Tuning a minibinder against a bacterial PPM-type phosphatase

The starting design was a helical minibinder of 73 residues, set against a PPM-type phosphatase domain-containing protein from Bacillota. Its second helix lay across a target helix and the neighbouring loops. All structures and outcomes here were computed, and binding was never measured.

Target sequence: MEVAAYSDVGGRPRNEDTVRYRQLEPDGLCLVVADGLGGHGGGELASAAAAEEICAGWDGSAHPSALAGLIQRAHRRVQGMQTGRCAMKTTAVALVLAEGAAGWAHAGDSRLYWFRDGKLAFQTRDHSASQIAVALGDITVDQIRFHEDRNRVLRALGQEGSLNVETGGEAPLGPGRHAFLLCTDGFWEYVLEREMEADLAAASTPGQWLERMRARLEERVSGSNDNHTAAAVWL

Starting design: MKGLSVEEKAEILIKRNKKEYKKALKEYKNKKGDNPDKYYKPLFDLIEIIEEVAEDEEEAKELLKLLIKKIEQ

This is the structural model for those sequences.
Amino acid sequence: MEVAAYSDVGGRPRNEDTVRYRQLEPDGLCLVVADGLGGHGGGELASAAAAEEICAGWDGSAHPSALAGLIQRAHRRVQGMQTGRCAMKTTAVALVLAEGAAGWAHAGDSRLYWFRDGKLAFQTRDHSASQIAVALGDITVDQIRFHEDRNRVLRALGQEGSLNVETGGEAPLGPGRHAFLLCTDGFWEYVLEREMEADLAAASTPGQWLERMRARLEERVSGSNDNHTAAAVWL
Amino acid sequence: MKGLSVEEKAEILIKRNKKEYKKALKEYKNKKGDNPDKYYKPLFDLIEIIEEVAEDEEEAKELLKLLIKKIEQ
């Protein structure tokens, strides 16, 4: 198992993204990517607290329901950190690997992509206004990055009331090569899914995979781009 | 609710909340207002319920199309 991650402030004054992972021998992993929401104040505090709560609380299992419980605890922690001046919020997407199984869970528009033998097998659904347009047939999933409401997140840790956490998993992971990519919208807006596959095929390590995709992003951004963060896991 | 047809599922979903869904869909299509969450959240909740009760992705698409048809006419 190989892991690589990066986080970049982009063209913003502050990086409100957080990436964090914790490894257990022989092949255990908890990996979290969180995107602190701008315009509410304290997004960097929310994303860091969520990632810490999830990683620290991880029981070493790959159970999606246990992971969703950790995201619920992170949600309550973020709510407890809020003040009248700071209604901090964050997305979270997380992956747990244990005993040949994978579990994942998320809330918001940060994404998990799962590739099997170099081909995209699964990606998480955004909890955003653009996903309504997809469901109604107005746009395709590929067109979300061009949609005017792509940044309007409909689920976030720290929102008022309860949080619905979406789960998934594969137990056991089947034969072959597996790759996972977790990323914030500042990354996936500029890197196409077919390019993720092409760069996966060309890379010899997850670090090189991220480096190739990041190079594409850097050629496409205008210098005022959002924070961008990505993490990769190869099995 | 397992074992119901798509039509039966649509009738159950629309019977309880038709006015709410009709209002939200109309406001979404008009892109009206200073608070988009008032129409985005009910529509997103509807999509989640459809995906929960549908047997697969194909049925979910069919169910959504049928619900929109019943809401509009």

On that second helix, the binder's Tyr40, Leu43, Phe44 and Ile47 gathered around the target's Ile132, while Glu48 and Glu51 formed salt bridges with the target's Arg155 and Arg125, respectively. Tyr28 from the first helix and Leu64 and Ile68 from the third met the target's Leu136. Throughout, residues numbered above 100 belong to the target and the rest to the binder. Each candidate was compared with the reference, the best design up to that point.

The first candidate combined Tyr40→Trp and Ile47→Tyr, and the modelled interaction was essentially unchanged. Trp40 kept the hydrogen bond to the target's Asp149 but lost Leu154, while Tyr47 held on to Ile132 and Ala135 and also reached Arg125. Nearby, Leu43 lost contact with Ile132, and Phe44 with His127. The larger rings seem to have traded some contacts for others, and the starting design remained the reference.

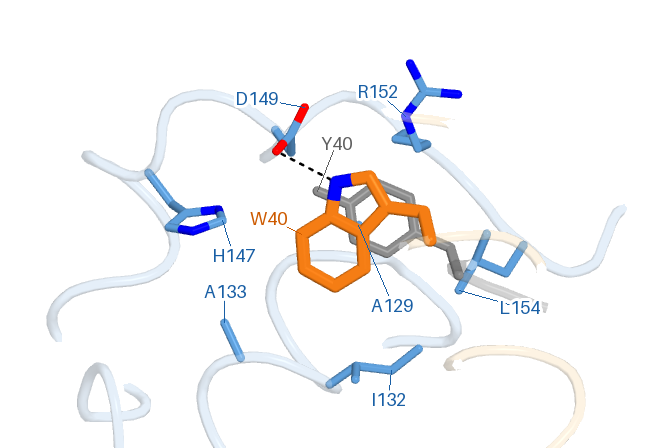
Tyr40→Trp, with the old side chain in gray, the new one in orange and target residues, including Ile132, Asp149 and Leu154, in blue. In every panel, a dashed line is a polar contact in that particular model; a bond that most other predictions lack is treated as absent in the text.

Phe44→Val, Glu51→Ala and Leu64→Phe together made the modelled interaction far weaker. Phe44 had rested against the target's His127, Ile132, Leu154 and Arg155, Glu51 had paired with Arg125, and Leu64 had touched Ala135 and Leu136. Afterwards the binder could not be placed reliably. Valine covers much less surface than a phenyl ring, a plausible cause, although any of the three substitutions could have contributed.

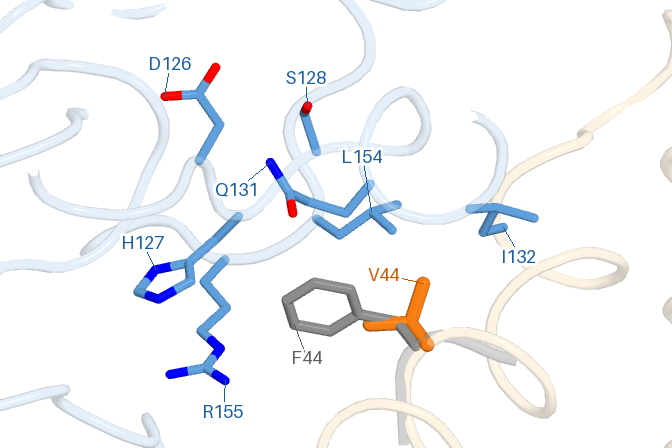
Phe44→Val among the target's His127, Ile132, Leu154 and Arg155.

With Tyr28→Arg, Phe44→Arg and Ile68→Leu, the predicted interaction was also much weaker. Tyr28 and Ile68 had both leaned on the target's Leu136, and Tyr28 had hydrogen-bonded to Asp138. No dependable arrangement emerged to show new contacts. Arginine at 44 would bring a positive charge to a largely nonpolar patch beside Arg155, probably a poor match, though its effect was not isolated.

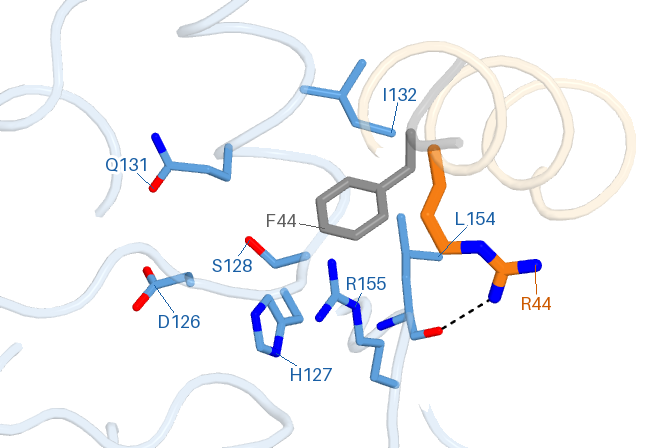
Phe44→Arg with the target's His127, Ile132, Leu154 and Arg155.

Pairing Lys31→Leu with Ile68→Val weakened the modelled interaction. Lys31, in a binder loop, had formed salt bridges with the target's Glu148 and Asp149, which leucine cannot do, and valine at 68 would have less reach toward Leu136. Either loss might have mattered, but the binder's position became too uncertain to tell.

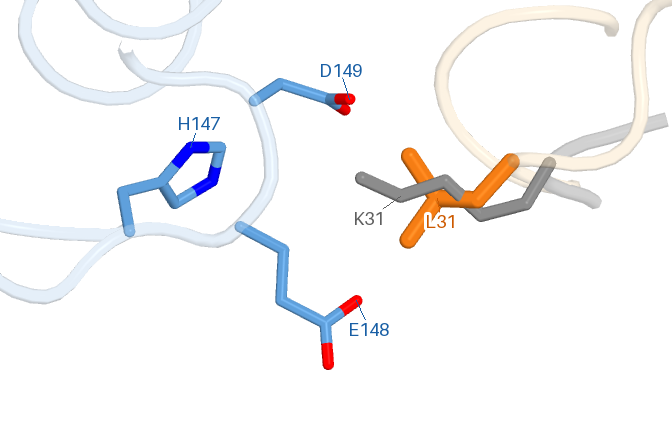
Lys31→Leu near the target's His147, Glu148 and Asp149.

Glu51→Tyr, made alone, strengthened the modelled interaction. The salt bridge to the target's Arg125 gave way to a ring lying against the same residue, while Leu64 slipped away from Leu136. Arginine's flat, charged end associates well with aromatic rings, and this may have been worth more than an ion pair competing with water. The candidate became the reference.

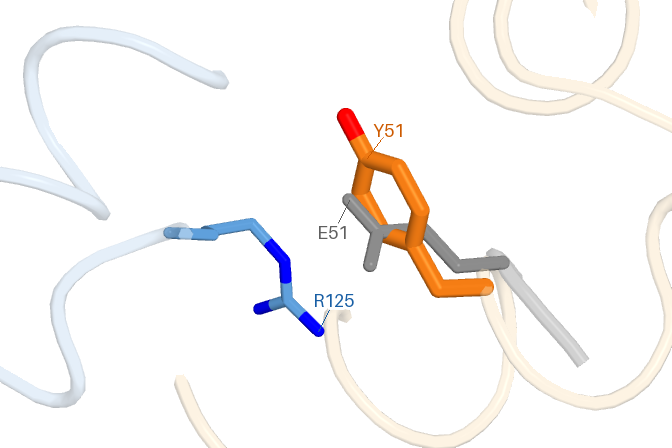
Glu51→Tyr beside the target's Arg125.

Next came Glu48→Gln, which left the predicted strength about where it was. In the new reference, Glu48 paired with the target's Arg125 but also sat near the like charge of Glu166. Glutamine instead hydrogen-bonded to Glu166 and rested on Arg155. Relief from repulsion may have offset the lost salt bridge, and the substitution was not kept.

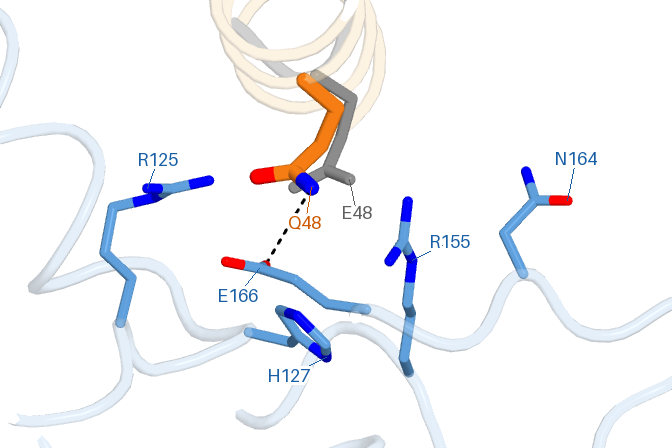
Glu48→Gln with the target's Arg125, Arg155 and Glu166.

After Phe44→Tyr, the modelled interaction was far weaker. The ring still touched the target's His127, Ile132 and Leu154, but its packing against Arg155 was replaced by a hydrogen bond. That modest change hardly explains so large a drop. Perhaps the added hydroxyl crowded a snug site or was costly to remove from water. Whatever the cause, this candidate isolated position 44 as highly sensitive.

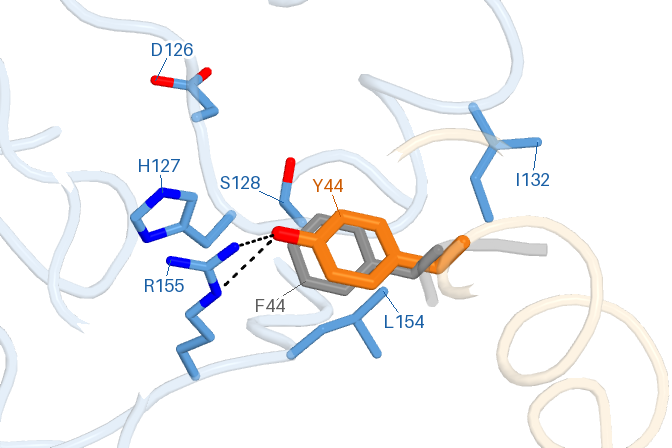
Phe44→Tyr among the target's His127, Ile132, Leu154 and Arg155.

A candidate carrying Tyr40→Phe and Glu48→Met gave a stronger modelled interaction. Phe40 gave up the hydrogen bond to the target's Asp149 but preserved the ring's packing. Met48 lay against Arg155, dropping both the Arg125 salt bridge and the negative charge near Glu166. Elsewhere, Tyr28 gained contact with Ile132 and lost its bond to Asp138. A flexible, neutral side chain may suit the mixed charges around position 48, but the credit could not be divided. Both substitutions entered the reference.

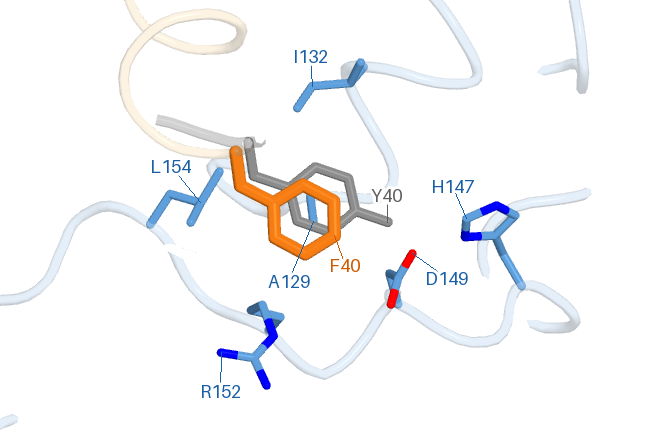
Tyr40→Phe with the target's Ala129, Ile132, Asp149, Arg152 and Leu154.

Ile47→Val with Leu64→Tyr produced a weaker predicted interaction. The shorter Val47 kept the target's Ala135 but no longer reached Ile132, whereas Tyr64 added Leu136 to the existing Ala135 contact. Losing packing at the centre may have outweighed a gain at the edge, or tyrosine may simply have fitted poorly.

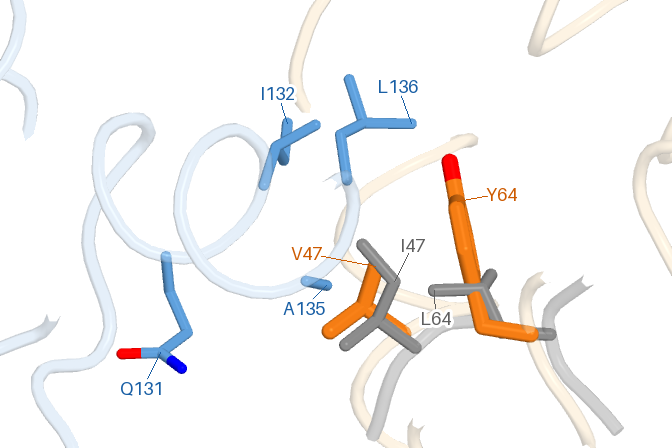
Ile47→Val and Leu64→Tyr beside the target's Ile132, Ala135 and Leu136.

Lys31→Arg and Lys41→Gln made little difference to the modelled interaction. Lys31 had by now no lasting target contact, and arginine restored salt bridges to Glu148 and Asp149. Gln41, however, only grazed Leu154, whose backbone the lysine had hydrogen-bonded. Phe44 also lost Ile132, and Met48 lost Arg155. Gains and losses apparently cancelled, so the reference stood.

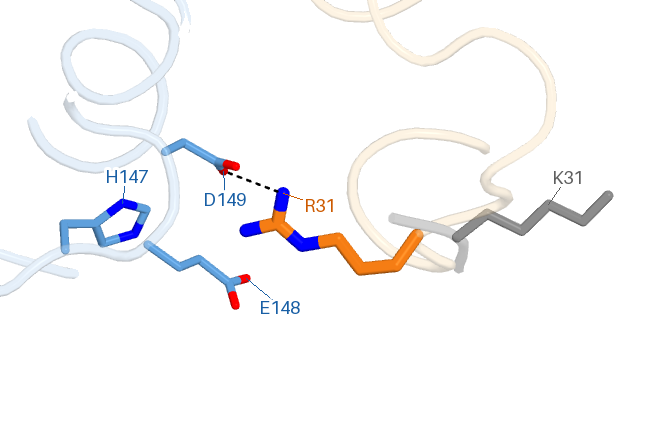
Lys31→Arg near the target's His147, Glu148 and Asp149.

When Leu43→Trp was combined with Phe44→Asn, the modelled interaction weakened sharply. Both original residues had touched the target's Ile132, and the altered binder found no trustworthy placement. A small polar amide is an unlikely stand-in for the broad nonpolar face of Phe44, though the bulky tryptophan could also have interfered.

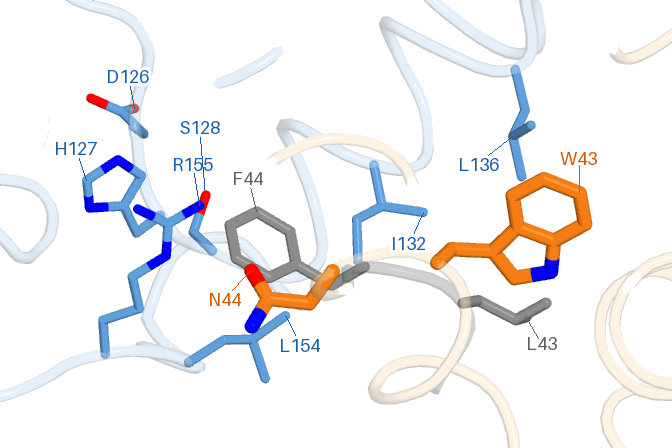
Leu43→Trp and Phe44→Asn with the target's His127, Ile132, Leu136 and Leu154.

The combination of Phe40→Tyr, Lys41→Ile and Tyr51→Gln left the predicted interaction weaker. Tyr40 retained only the target's Ile132 and Arg152, Ile41 exchanged the backbone hydrogen bond for packing against Leu154, and Gln51 touched and hydrogen-bonded to Arg125. Met48 lost Arg155, while the binder's Asn35, Asp37 and Asp45 picked up contacts. Those additions evidently did not compensate, possibly because aromatic packing had diminished at both 40 and 51.

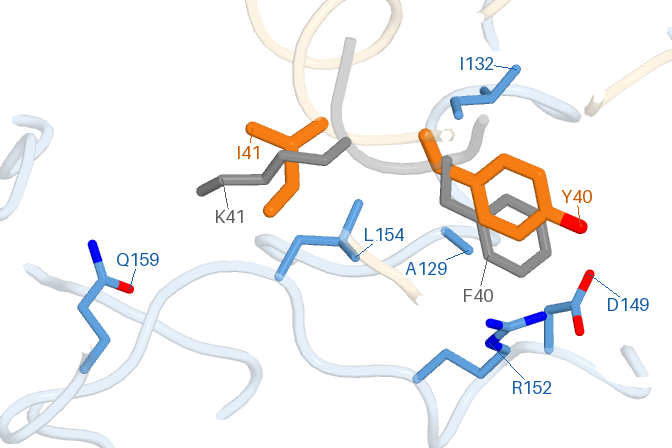
Phe40→Tyr and Lys41→Ile with the target's Ile132, Asp149, Arg152 and Leu154.

The single reversal Tyr51→Glu made the modelled interaction much weaker. Glutamate still touched the target's Arg125 and recovered its salt bridge, and Met48 reached that arginine too, so the contacts alone did not account for the loss. Together with the earlier forward substitution, the result suggested that Arg125 was better served here by an aromatic face than by an opposite charge.

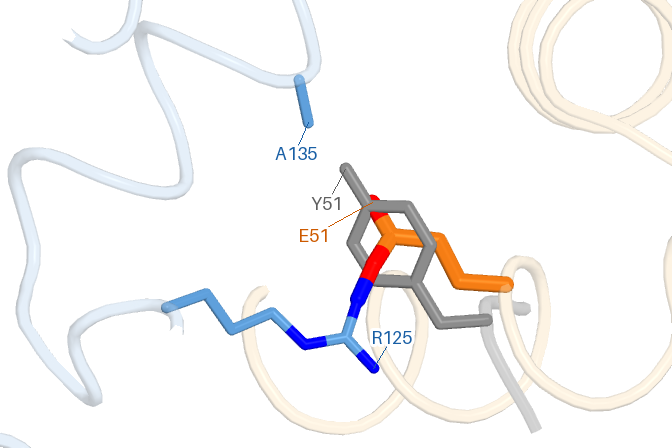
Tyr51→Glu beside the target's Arg125 and Ala135.

With Lys41→Phe and Tyr51→Gln, the predicted interaction lost strength. Phe41 lay against the target's Leu154 without lysine's hydrogen bond, and Gln51 again offered Arg125 a hydrogen bond in place of a ring. This fitted a preference for tyrosine at 51, but both Gln51 candidates also had a nonpolar residue at 41, so the effects could not be separated.

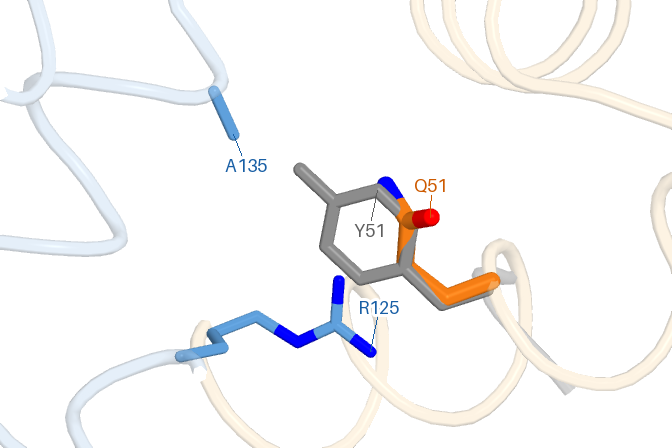
Tyr51→Gln beside the target's Arg125 and Ala135.

Phe40→Tyr alongside Lys41→Gln held the modelled interaction roughly level. Tyr40 hydrogen-bonded to the target's Asp149 instead of packing against it and kept its other neighbours. Gln41 lost the bond to the Leu154 backbone, and Met48 left Arg155. Either ring appeared acceptable at 40, and neither substitution was adopted from this candidate.

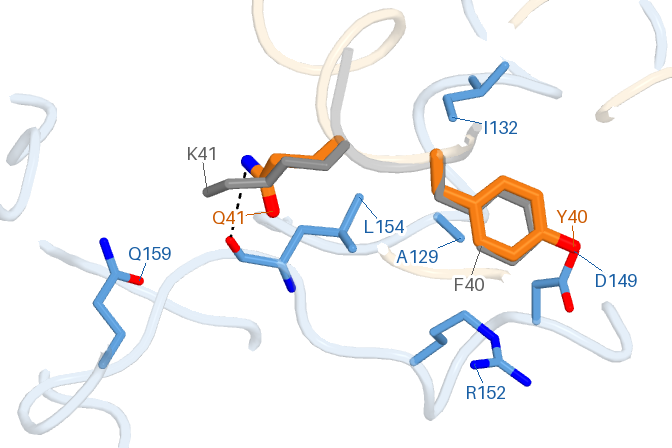
Phe40→Tyr and Lys41→Gln with the target's Ala129, Ile132, Asp149 and Leu154.

For Lys41→Gln with Met48→Glu, the predicted strength was again about the same. Gln41 traded the backbone bond for packing against the target's Leu154 and a hydrogen bond to Arg155. Glu48 replaced methionine's packing with a salt bridge to Arg155 and bonded to Asn164, and the binder's Asp45 paired with Arg155 as well. This polar network seemed to match what it replaced, and the reference stayed.

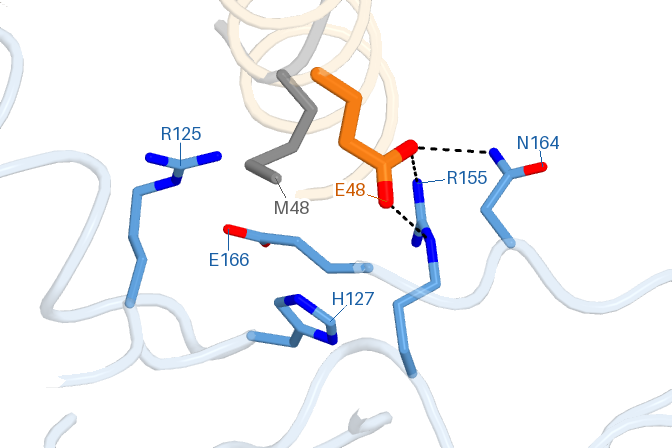
Met48→Glu with the target's Arg125, Arg155, Asn164 and Glu166.

Phe40→Tyr, Leu64→Ile and Ile68→Thr arrived together, and the modelled interaction grew stronger. Tyr40 regained its hydrogen bond to the target's Asp149, Ile64 kept the Ala135 contact, and Thr68 only brushed Leu136, where isoleucine had packed. Met48 moved from Arg155 to Arg125, and Tyr51 gained Ala135. Since Tyr40 had brought no gain in other combinations, the third-helix substitutions may have let the binder settle differently, but none was tested alone. All three were carried into the reference.

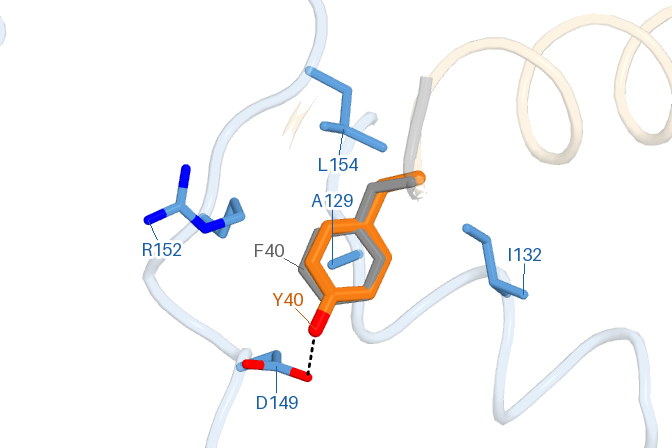
Phe40→Tyr among the target's Ala129, Ile132, Asp149, Arg152 and Leu154.

Asp45→Glu had no appreciable effect on the modelled interaction. Aspartate had scarcely reached the target's Arg155, whereas the longer glutamate formed a salt bridge with it and a hydrogen bond to Asn164. The cost of shedding water and restraining a flexible side chain may have absorbed the benefit, and Asp45 was retained.

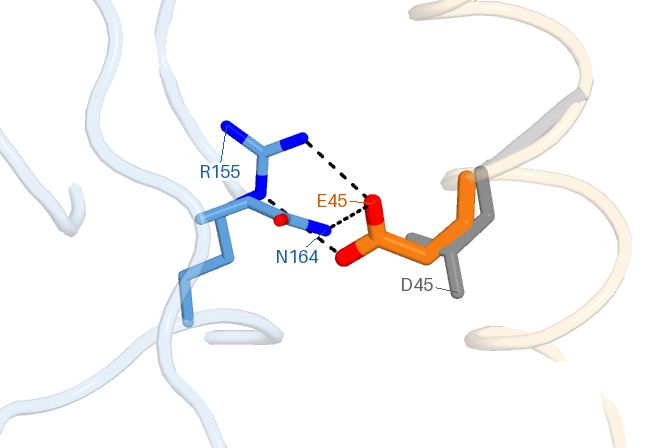
Asp45→Glu near the target's Arg155 and Asn164.

The best design overall carried Glu48→Met, Glu51→Tyr, Leu64→Ile and Ile68→Thr, with position 40 back at its original tyrosine. Its modelled interaction was far stronger than that of the starting design, and its interface was predicted with confidence.

Final design: MKGLSVEEKAEILIKRNKKEYKKALKEYKNKKGDNPDKYYKPLFDLIMIIYEVAEDEEEAKELIKLLTKKIEQ

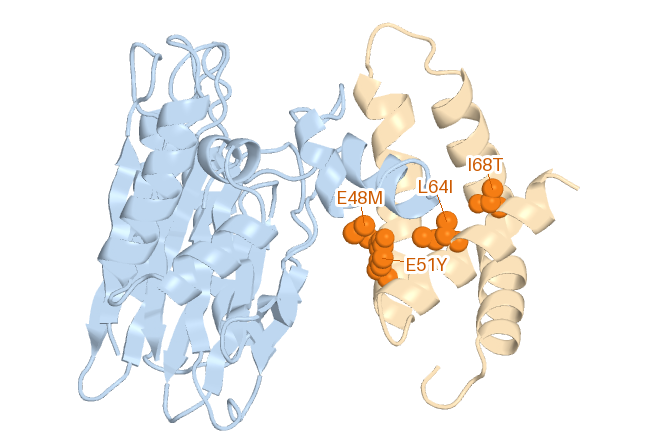
The whole final complex, with the target in pale blue, the binder in pale orange and side chains that differ from the start as orange spheres.

The predictions favored a binder whose second helix presented a nonpolar, aromatic face to the target's Ile132 and the surrounding loops. Phenylalanine was preferred at 44, against His127, Gln131, Ile132, Leu154 and Arg155. Every candidate that replaced it had a far weaker modelled interaction, even when the only change was an added hydroxyl. Tyrosine at 51, lying against Arg125, was the other clear preference. Position 40 accepted several aromatic rings, and Leu43 and Ile47 completed the packing around Ile132.

Around that core, the predictions favored Met48, Ile64 and Thr68, though only as parts of combinations, and glutamate at 48 was tolerated alongside Gln41. Tyr28 remained against the target's Ile132 and Leu136. The results argued against glutamate at 51 and, less directly, against shortening Ile47 or making Lys41 nonpolar. Extra salt bridges at the rim brought no predicted gain, so they looked a poor reason to give up well-fitted packing on this target.